# Shaping a nanobody against acyl carrier protein

The target is acyl carrier protein from Pseudomonadota.

Target sequence: MVTLKQAILDPKSSFGTPQEVMGASNFSLDEKIIILKLWAYDAEQLEIAEEENMTGTDDDMLKHIIDCLSTLEKQKAMS

Starting nanobody, numbered sequentially along its chain: QVQLVQSGGGLVQAGGSLRLSCAASVRIDIFLFVGWYRQAPGKQRELVADIFESGRTEYADSGKGRFTISRDNAKNTVYLQMNRLKPEDTAVYYCHAYILIGRLIQAWGQGTQVTVSS

Predicted starting complex, target first:
């Protein structure tokens, strides 16, 4: 349904939540890790911009992404 | 700086084949994806093909079944094999890379002309 390029370039629009990446059966473990790494990068950049504009709602998103990423990286290390 | 150097274009008769190369100044195993775009005169640039770090490939419909993207990590090079070329494949072809190494970097090749004569 969503292509890997779409998932990498706009993960929030593609999945809605980091947990939805975890359940995406059409992507490999390594592909999910890259999606979450890019999403974390995007979320980190948005958080920096929001601090400059004094909004603070995206801290929860970055934490959720990192938690999901940590889970997948543990799974990869156990393979 | 990441540099992408292209080669392999030129003039070819319809039905013929060409292989485009895109050589990177850094190891390509750190690229999230590398792709090929093309732009014909008077038209918008369009995606042709992508190859991802995982080895997954994705193709636009215009070249599906005729074009193959591949890579050789040892040579830091990505290839676009184009078979059964048609005059409508005439365009400038660009390789493009998307890289995350502490920060997000995009790089474009210089472009190579492909001309398919009937």
């Amino acid at each position: 349904m969503v292509t890997l390029k779409q998932a990498i370039l706009d993960p929030k629009s593609s999945f809605g939540t980091p947990q939805e990446v975890m359940g995406a059966s059409n992507f490999s473990l390594d592909e999910k890790i890259i999606i979450l790494k890019l999403w974390a990068y995007d979320a980190e950049q948005l958080e920096i911009a929001e601090e400059e504009n004094m909004t603070g709602t995206d801290d929860d998103m970055l934490k959720h992404i990192i938690d999901c990423l940590s889970t997948l990286e543990k799974q990869k290390a156990m393979s | 700086q990441v540099q992408l150097v292209q080669s392999g274009g030129g003039l070819v008769q319809a039905g013929g084949s060409l292989r485009l190369s895109c050589a990177a100044s850094v190891r390509i195993d750190i690229f999230l994806f590398v792709g090929w775009y093309r732009q014909a005169p008077g038209k918008q640039r369009e995606l042709v093909a992508d190859i991802f770090e995982s080895g997954r490939t994705e193709y636009a419909d215009s070249g599906k079944g005729r074009f193959t993207i591949s890579r050789d990590n040892a040579k830091n090079t990505v290839y676009l094999q184009m078979n059964r070329l048609k005059p409508e494949d005439t365009a400038v072809y660009y390789c493009h890379a998307y890289i995350l190494i502490g920060r997000l970097i995009q790089a474009w090749g210089q472009g190579t002309q492909v001309t398919v004569s009937s």

Every structure and binding outcome here is a computed prediction, not a laboratory measurement.

## CDR3 and the target's helices

The first trial makes Tyr98Val, Leu100Gln, Arg103Gly and Leu104Arg in the binder. Tyr98 rests on target Leu9, Leu100 on target Leu38 and Tyr41, and Leu104 on that same tyrosine, which Arg103 grazes. Do these changes mature affinity?

Yes, predicted affinity rises greatly, and the variant becomes the incumbent, the design to build on. Arg104 forms a salt bridge with target Asp42, hydrogen-bonds to the backbone of target Ile8, and lies against target Leu9 and Leu38. Gly103's backbone now bonds to target Tyr41. Arginine's long stem and charged tip plausibly suit this greasy patch beside an acid, though no change is tested alone.

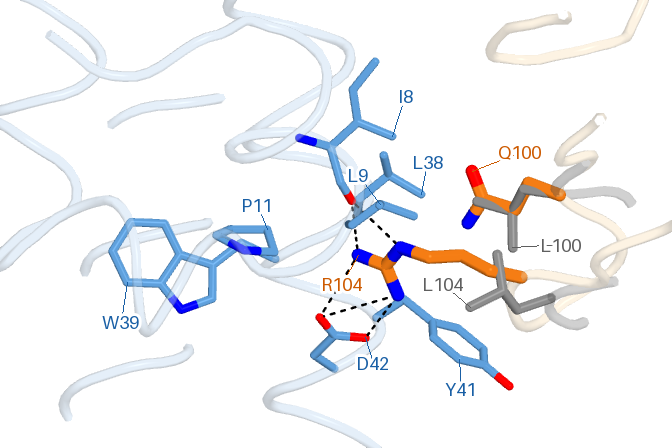
Leu104Arg and Leu100Gln near target Ile8, Leu9, Leu38 and Asp42, with the old binder laid onto the new pose, old side chains gray, new ones orange and target residues blue. Each close-up shows one of several predicted models, with close polar atoms joined by dashes; the text goes by what most predictions agree on, which may be fewer bonds.

## CDR1, CDR2 and the hydrophobic patch

Asp29Ser and Glu53Leu remove two binder acids: Asp29 has no lasting contact, and Glu53 only brushes target Ile34. Does binding improve?

Yes, an improvement is predicted, and both changes stay. Leu53 settles against target Ile34, probably a better partner for a hydrocarbon than for a carboxylate, though Ser29 may also contribute.

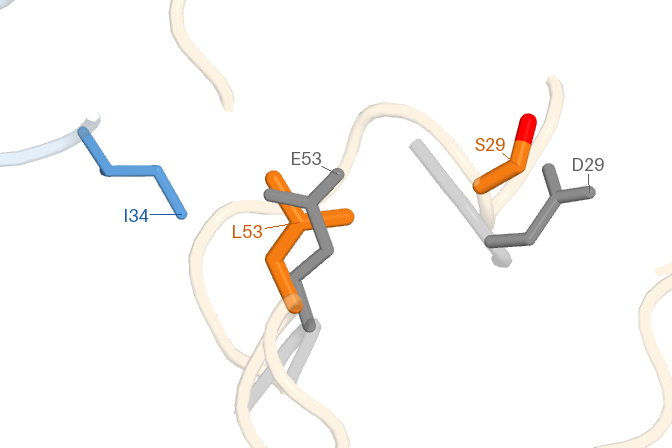
Glu53Leu and Asp29Ser, with target Ile34.

Phe33Ile replaces a binder ring that spans target Lys5, Ile8 and Leu9. Would you agree that this makes a better binder?

The prediction disagrees: it is about equal, so Phe33 stays. Ile33 keeps target Lys5 and Ile8 but misses Leu9, and binder Leu53 leaves target Ile34. A smaller hydrophobic side chain apparently suffices.

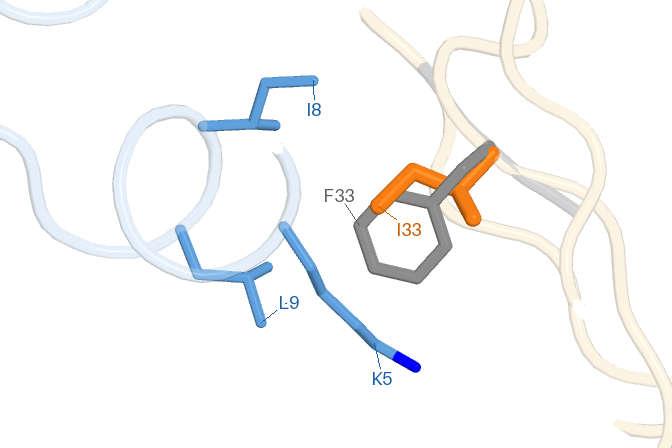
Phe33Ile beside target Lys5, Ile8 and Leu9.

Asp50Val, Leu53Met, Ser54Tyr and Arg56Trp rework CDR2. Asp50 pairs with target Lys5, Leu53 touches target Ile34, and Ser54 and Arg56 engage target Glu31, with Arg56 also bonding to the backbone of target Asn26. Does the variant hold on as well as the incumbent?

No, its predicted hold is far weaker. No reliable pose emerges, but the loss of both CDR2 salt bridges is a likely cause.

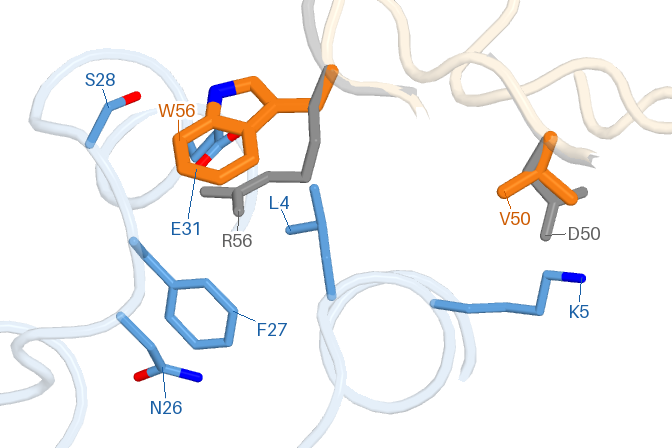
Arg56Trp and Asp50Val near target Lys5, Asn26 and Glu31, with the variant laid onto the earlier design's pose.

## Around target Leu9 and Leu38

Val98Trp and Gln100Met alter binder residues resting on target Leu9 and Leu38, respectively. Would this count as affinity maturation?

No, predicted affinity stays flat, and neither is kept. The new side chains meet the same leucines, while hydrogen bonds from Gly103 to target Tyr41 and from Arg104 to target Leu9 disappear. Any gain in packing may be offset by those losses.

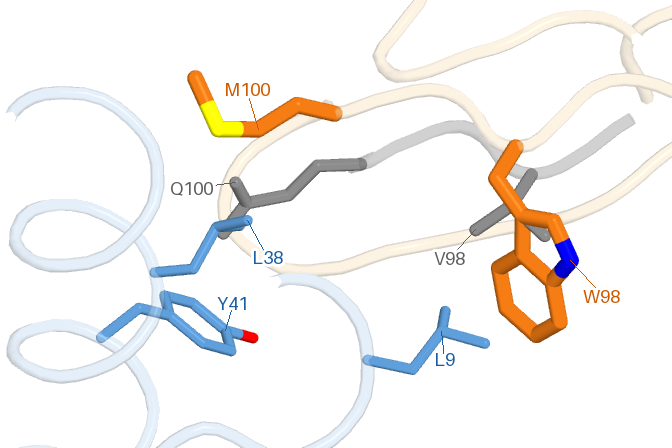
Gln100Met and Val98Trp with target Leu9, Leu38 and Tyr41.

Leu32Glu, Leu53Ile, Ser54Asn and Arg56Lys come together. Binder Leu32 covers target Ile8 and Leu38, Leu53 meets target Ile34, and the other two engage target Glu31. Is this an improvement?

No, a large regression is predicted, with no dependable pose. A charge among hydrophobic residues is probably costly, and the new polar side chains may fit target Glu31 poorly.

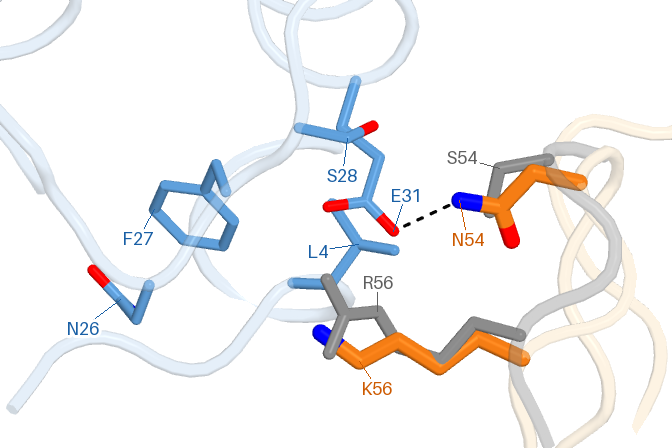
Arg56Lys and Ser54Asn near target Asn26, Phe27 and Glu31.

Consider Phe33Trp, Asp50Glu, Val98Leu and Gly103Trp. Binder Phe33 and Asp50 share target Lys5, Val98 touches target Leu9, and Gly103 bonds to target Tyr41. Is it fair to call this variant the better binder?

No, it is computed to be about equal, and the incumbent stands. Trp33 bonds to the backbone of target Lys5, Glu50 keeps the salt bridge, and Leu98 also reaches target Ile8. However, Trp103 only skims target Tyr41, and binder Phe52 and Gln100 lose some packing. Gains and losses seem to cancel.

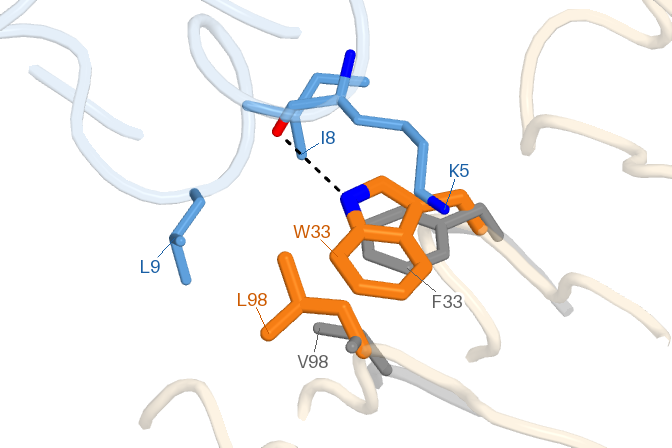
Phe33Trp and Val98Leu with target Lys5, Ile8 and Leu9.

## The loops and their aromatic contacts

Ile99Val trims a CDR3 residue that has no persistent contact with the target. Does the binder still hold on as well?

Yes, and it is predicted to hold even better, so Val99 is carried forward. It too stays clear of the target, and Gly103 loses its bond to target Tyr41. The contacts do not explain the gain.

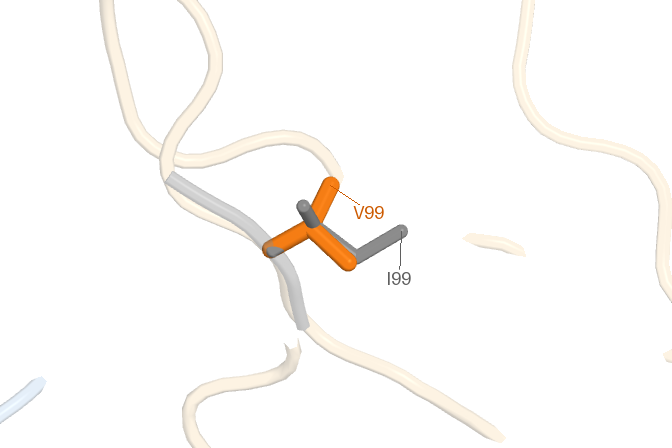
Ile99Val, with no target residue close enough to draw.

Phe33Tyr, Phe52Ile, Leu53Val and Ser54Thr follow. Both binder rings press on target Lys5 and Ile8, with Phe52 also on target Leu4, while Leu53 and Ser54 meet target Ile34 and Glu31. Do these changes mature affinity?

No, they sharply erode predicted affinity. Tyr33 retains only target Lys5, Ile52 sits on target Leu4 and Glu31, and Thr54 joins Val53 on target Ile34. Binder Asp50 loses its salt bridge. Withdrawing from target Ile8 while disturbing the polar contacts probably explains the drop.

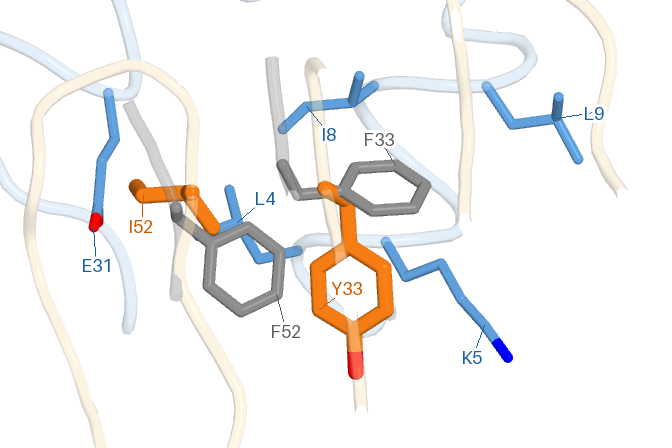
Phe52Ile and Phe33Tyr among target Leu4, Lys5, Ile8, Leu9 and Glu31.

## The Tyr41 and Asp42 side of the target

Take Leu53Met, Glu58Asp, Gly102Arg and Gly103Arg. Binder Leu53 lies on target Ile34, Glu58 has no steady partner, and Gly102's backbone bonds to target Tyr41, which Gly103 grazes. Does binding improve?

No, modelled binding regresses. Each replacement keeps essentially its predecessor's contacts, which leaves the cause unclear.

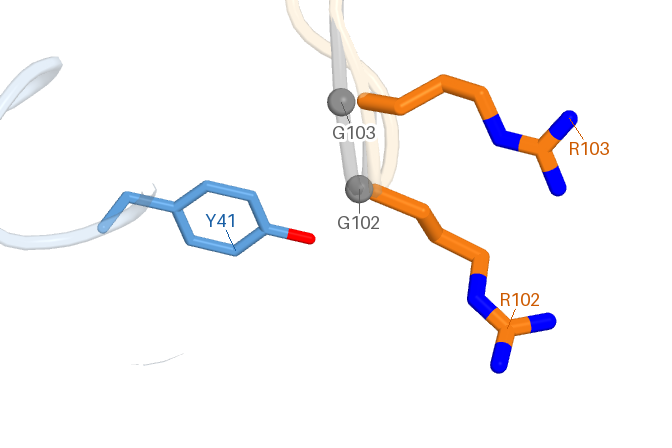
Gly102Arg and Gly103Arg beside target Tyr41.

Phe52Arg, Leu53Val, Arg56Ile and Arg104Lys span two loops. Binder Phe52 covers target Leu4, Lys5 and Ile8, Leu53 touches target Ile34, and the arginines pair with target Glu31 and Asp42. Would you agree that this variant binds better?

The prediction says it binds far worse, and gives no trustworthy pose. Putting charge on a hydrophobic patch while removing it beside target Glu31 likely mismatches both sites.

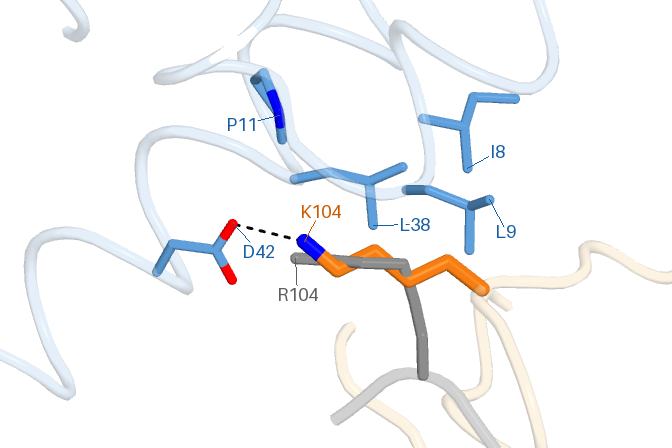
Arg104Lys with target Ile8, Leu9, Leu38 and Asp42.

Another trial combines Asp50Ser, Phe52Leu, Ser54Thr and Arg104Lys. Binder Asp50 and Phe52 meet target Lys5, Ser54 bonds to target Glu31, and Arg104 links target Asp42 with the backbone of target Ile8 and Leu9. Does the variant keep its grip?

No, the expected grip is much weaker, and its placement is uncertain. Serine cannot form a salt bridge, and lysine may not reproduce arginine's spread of hydrogen bonds, but the four effects cannot be separated.

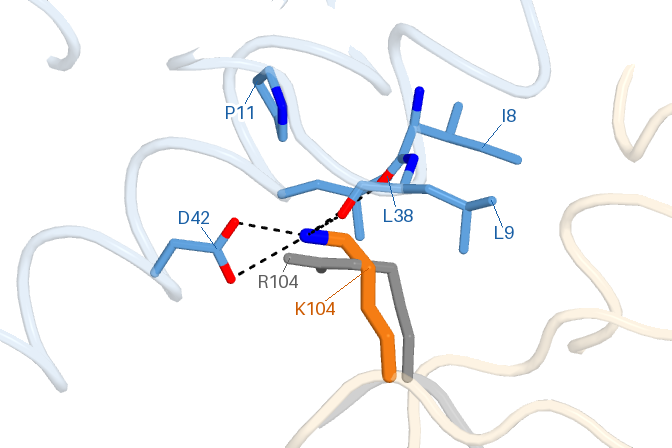
Arg104Lys near target Ile8, Leu9, Pro11 and Asp42.

## Along target Lys5, Ile8 and Leu9

Phe33Tyr and Gly103Pro alter the binder ring over these three residues and the glycine that skims target Tyr41. Is this an affinity-maturing pair?

No, predicted affinity falls. Tyr33 keeps target Lys5 and Ile8 but loses Leu9, while Pro103 makes only glancing contact. The added hydroxyl may fit poorly, or proline may constrain the loop.

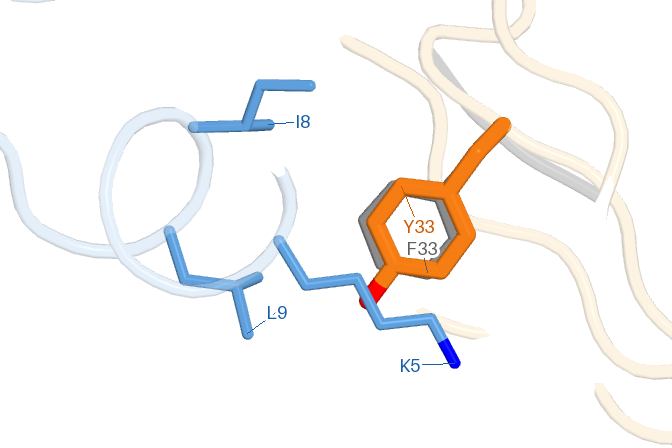
Phe33Tyr with target Lys5, Ile8 and Leu9.

Leu32Ile and Phe33Tyr change binder neighbours that share target Ile8, with Leu32 also touching target Leu38. Does this pair improve binding?

No, the computed regression is large. Ile32 keeps leucine's partners, but Tyr33 hydrogen-bonds to target Lys5 and leaves Ile8 and Leu9, where binder Arg104 also loses contacts. The hydroxyl may draw the ring off the patch, although tyrosine is never tested alone.

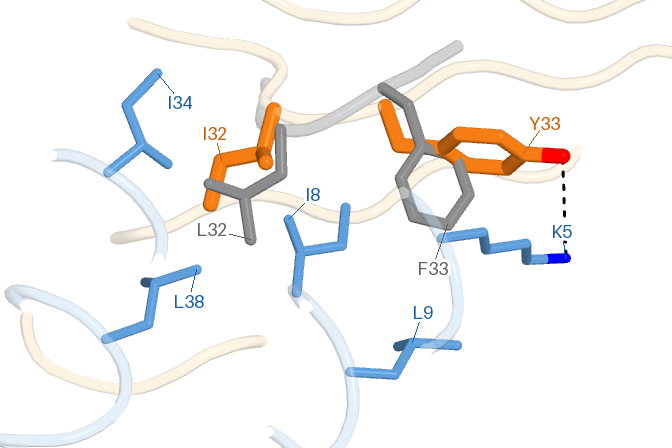
Phe33Tyr and Leu32Ile near target Lys5, Ile8, Leu9 and Leu38.

Phe33Asn and Arg104His replace two binder residues that lie against target Ile8 and Leu9, the arginine also pairing with target Asp42. Is it fair to call this a better binder?

No, it is predicted to bind far worse, without a convincing pose. Asparagine offers little hydrophobic surface, and the shorter, mostly neutral histidine probably cannot sustain the salt bridge.

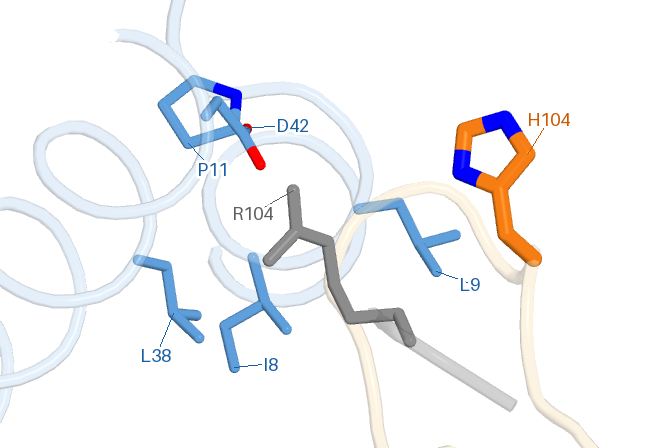
Arg104His near target Ile8, Leu9 and Asp42, with the variant laid onto the earlier design's pose.

## Polar contacts and the rim

Asp50Glu and Ser54Asn lengthen the binder's partners for target Lys5 and Glu31. Does the variant hold on as well as before?

No, its modelled hold is weaker. The salt bridge and hydrogen bond both survive, and Gly103 regains its bond to target Tyr41, so the contacts offer no clear explanation.

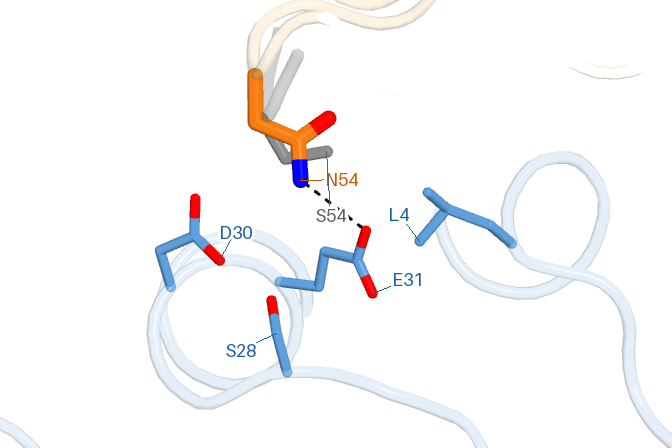
Ser54Asn near target Leu4, Ser28, Asp30 and Glu31.

Now consider Ile28Val, Phe31Ile, Gly102Arg and Gln106Glu. Of these binder residues, only Gly102 has a steady contact, through its backbone to target Tyr41. Do the changes mature affinity?

Yes, predicted affinity rises, and all four are kept. Arg102 preserves the backbone bond, Gly103 regains its own, and Arg104 stops packing against target Ile8. The other three replacements still lack steady contacts, so the benefit may be indirect.

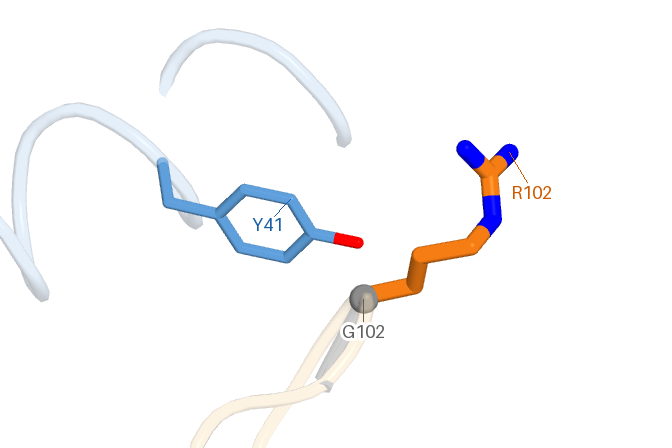
Gly102Arg beside target Tyr41.

## The whole interface

This incumbent is the best design overall, predicted to bind far better than the start. It carries Ile28Val, Asp29Ser, Phe31Ile, Glu53Leu, Tyr98Val, Ile99Val, Leu100Gln, Gly102Arg, Arg103Gly, Leu104Arg and Gln106Glu.

Final sequence: QVQLVQSGGGLVQAGGSLRLSCAASVRVSIILFVGWYRQAPGKQRELVADIFLSGRTEYADSGKGRFTISRDNAKNTVYLQMNRLKPEDTAVYYCHAVVQIRGRIEAWGQGTQVTVSS

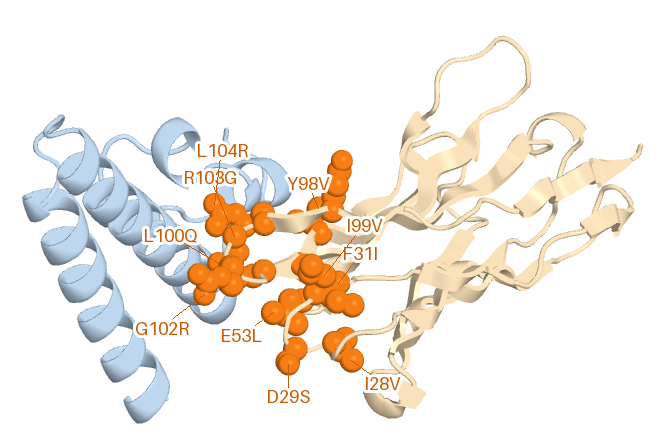
The final complex, with the target pale blue, the binder pale orange and side chains that differ from the start as orange spheres.

The predictions favor hydrophobic cover for target Leu4, Ile8, Leu9, Ile34 and Leu38, supplied by binder Leu32, Phe33, Phe52, Leu53 and Val98, with Gln100 alongside. Around that patch they favor matched polar partners: Asp50 and Tyr37 for target Lys5, a small Ser54 and a charged Arg56 for target Glu31, and Arg104 reaching both target Asp42 and the target backbone. Binder positions 102 and 103 meet target Tyr41 through their own backbone.

Extra bulk at 98 brings no predicted gain in the combinations tried. The predictions disfavor variants with charge at 32 or 52, tyrosine or asparagine at 33, or replacements for Ser54, Arg56 or Arg104, though each of these warnings rests on changes made together with others.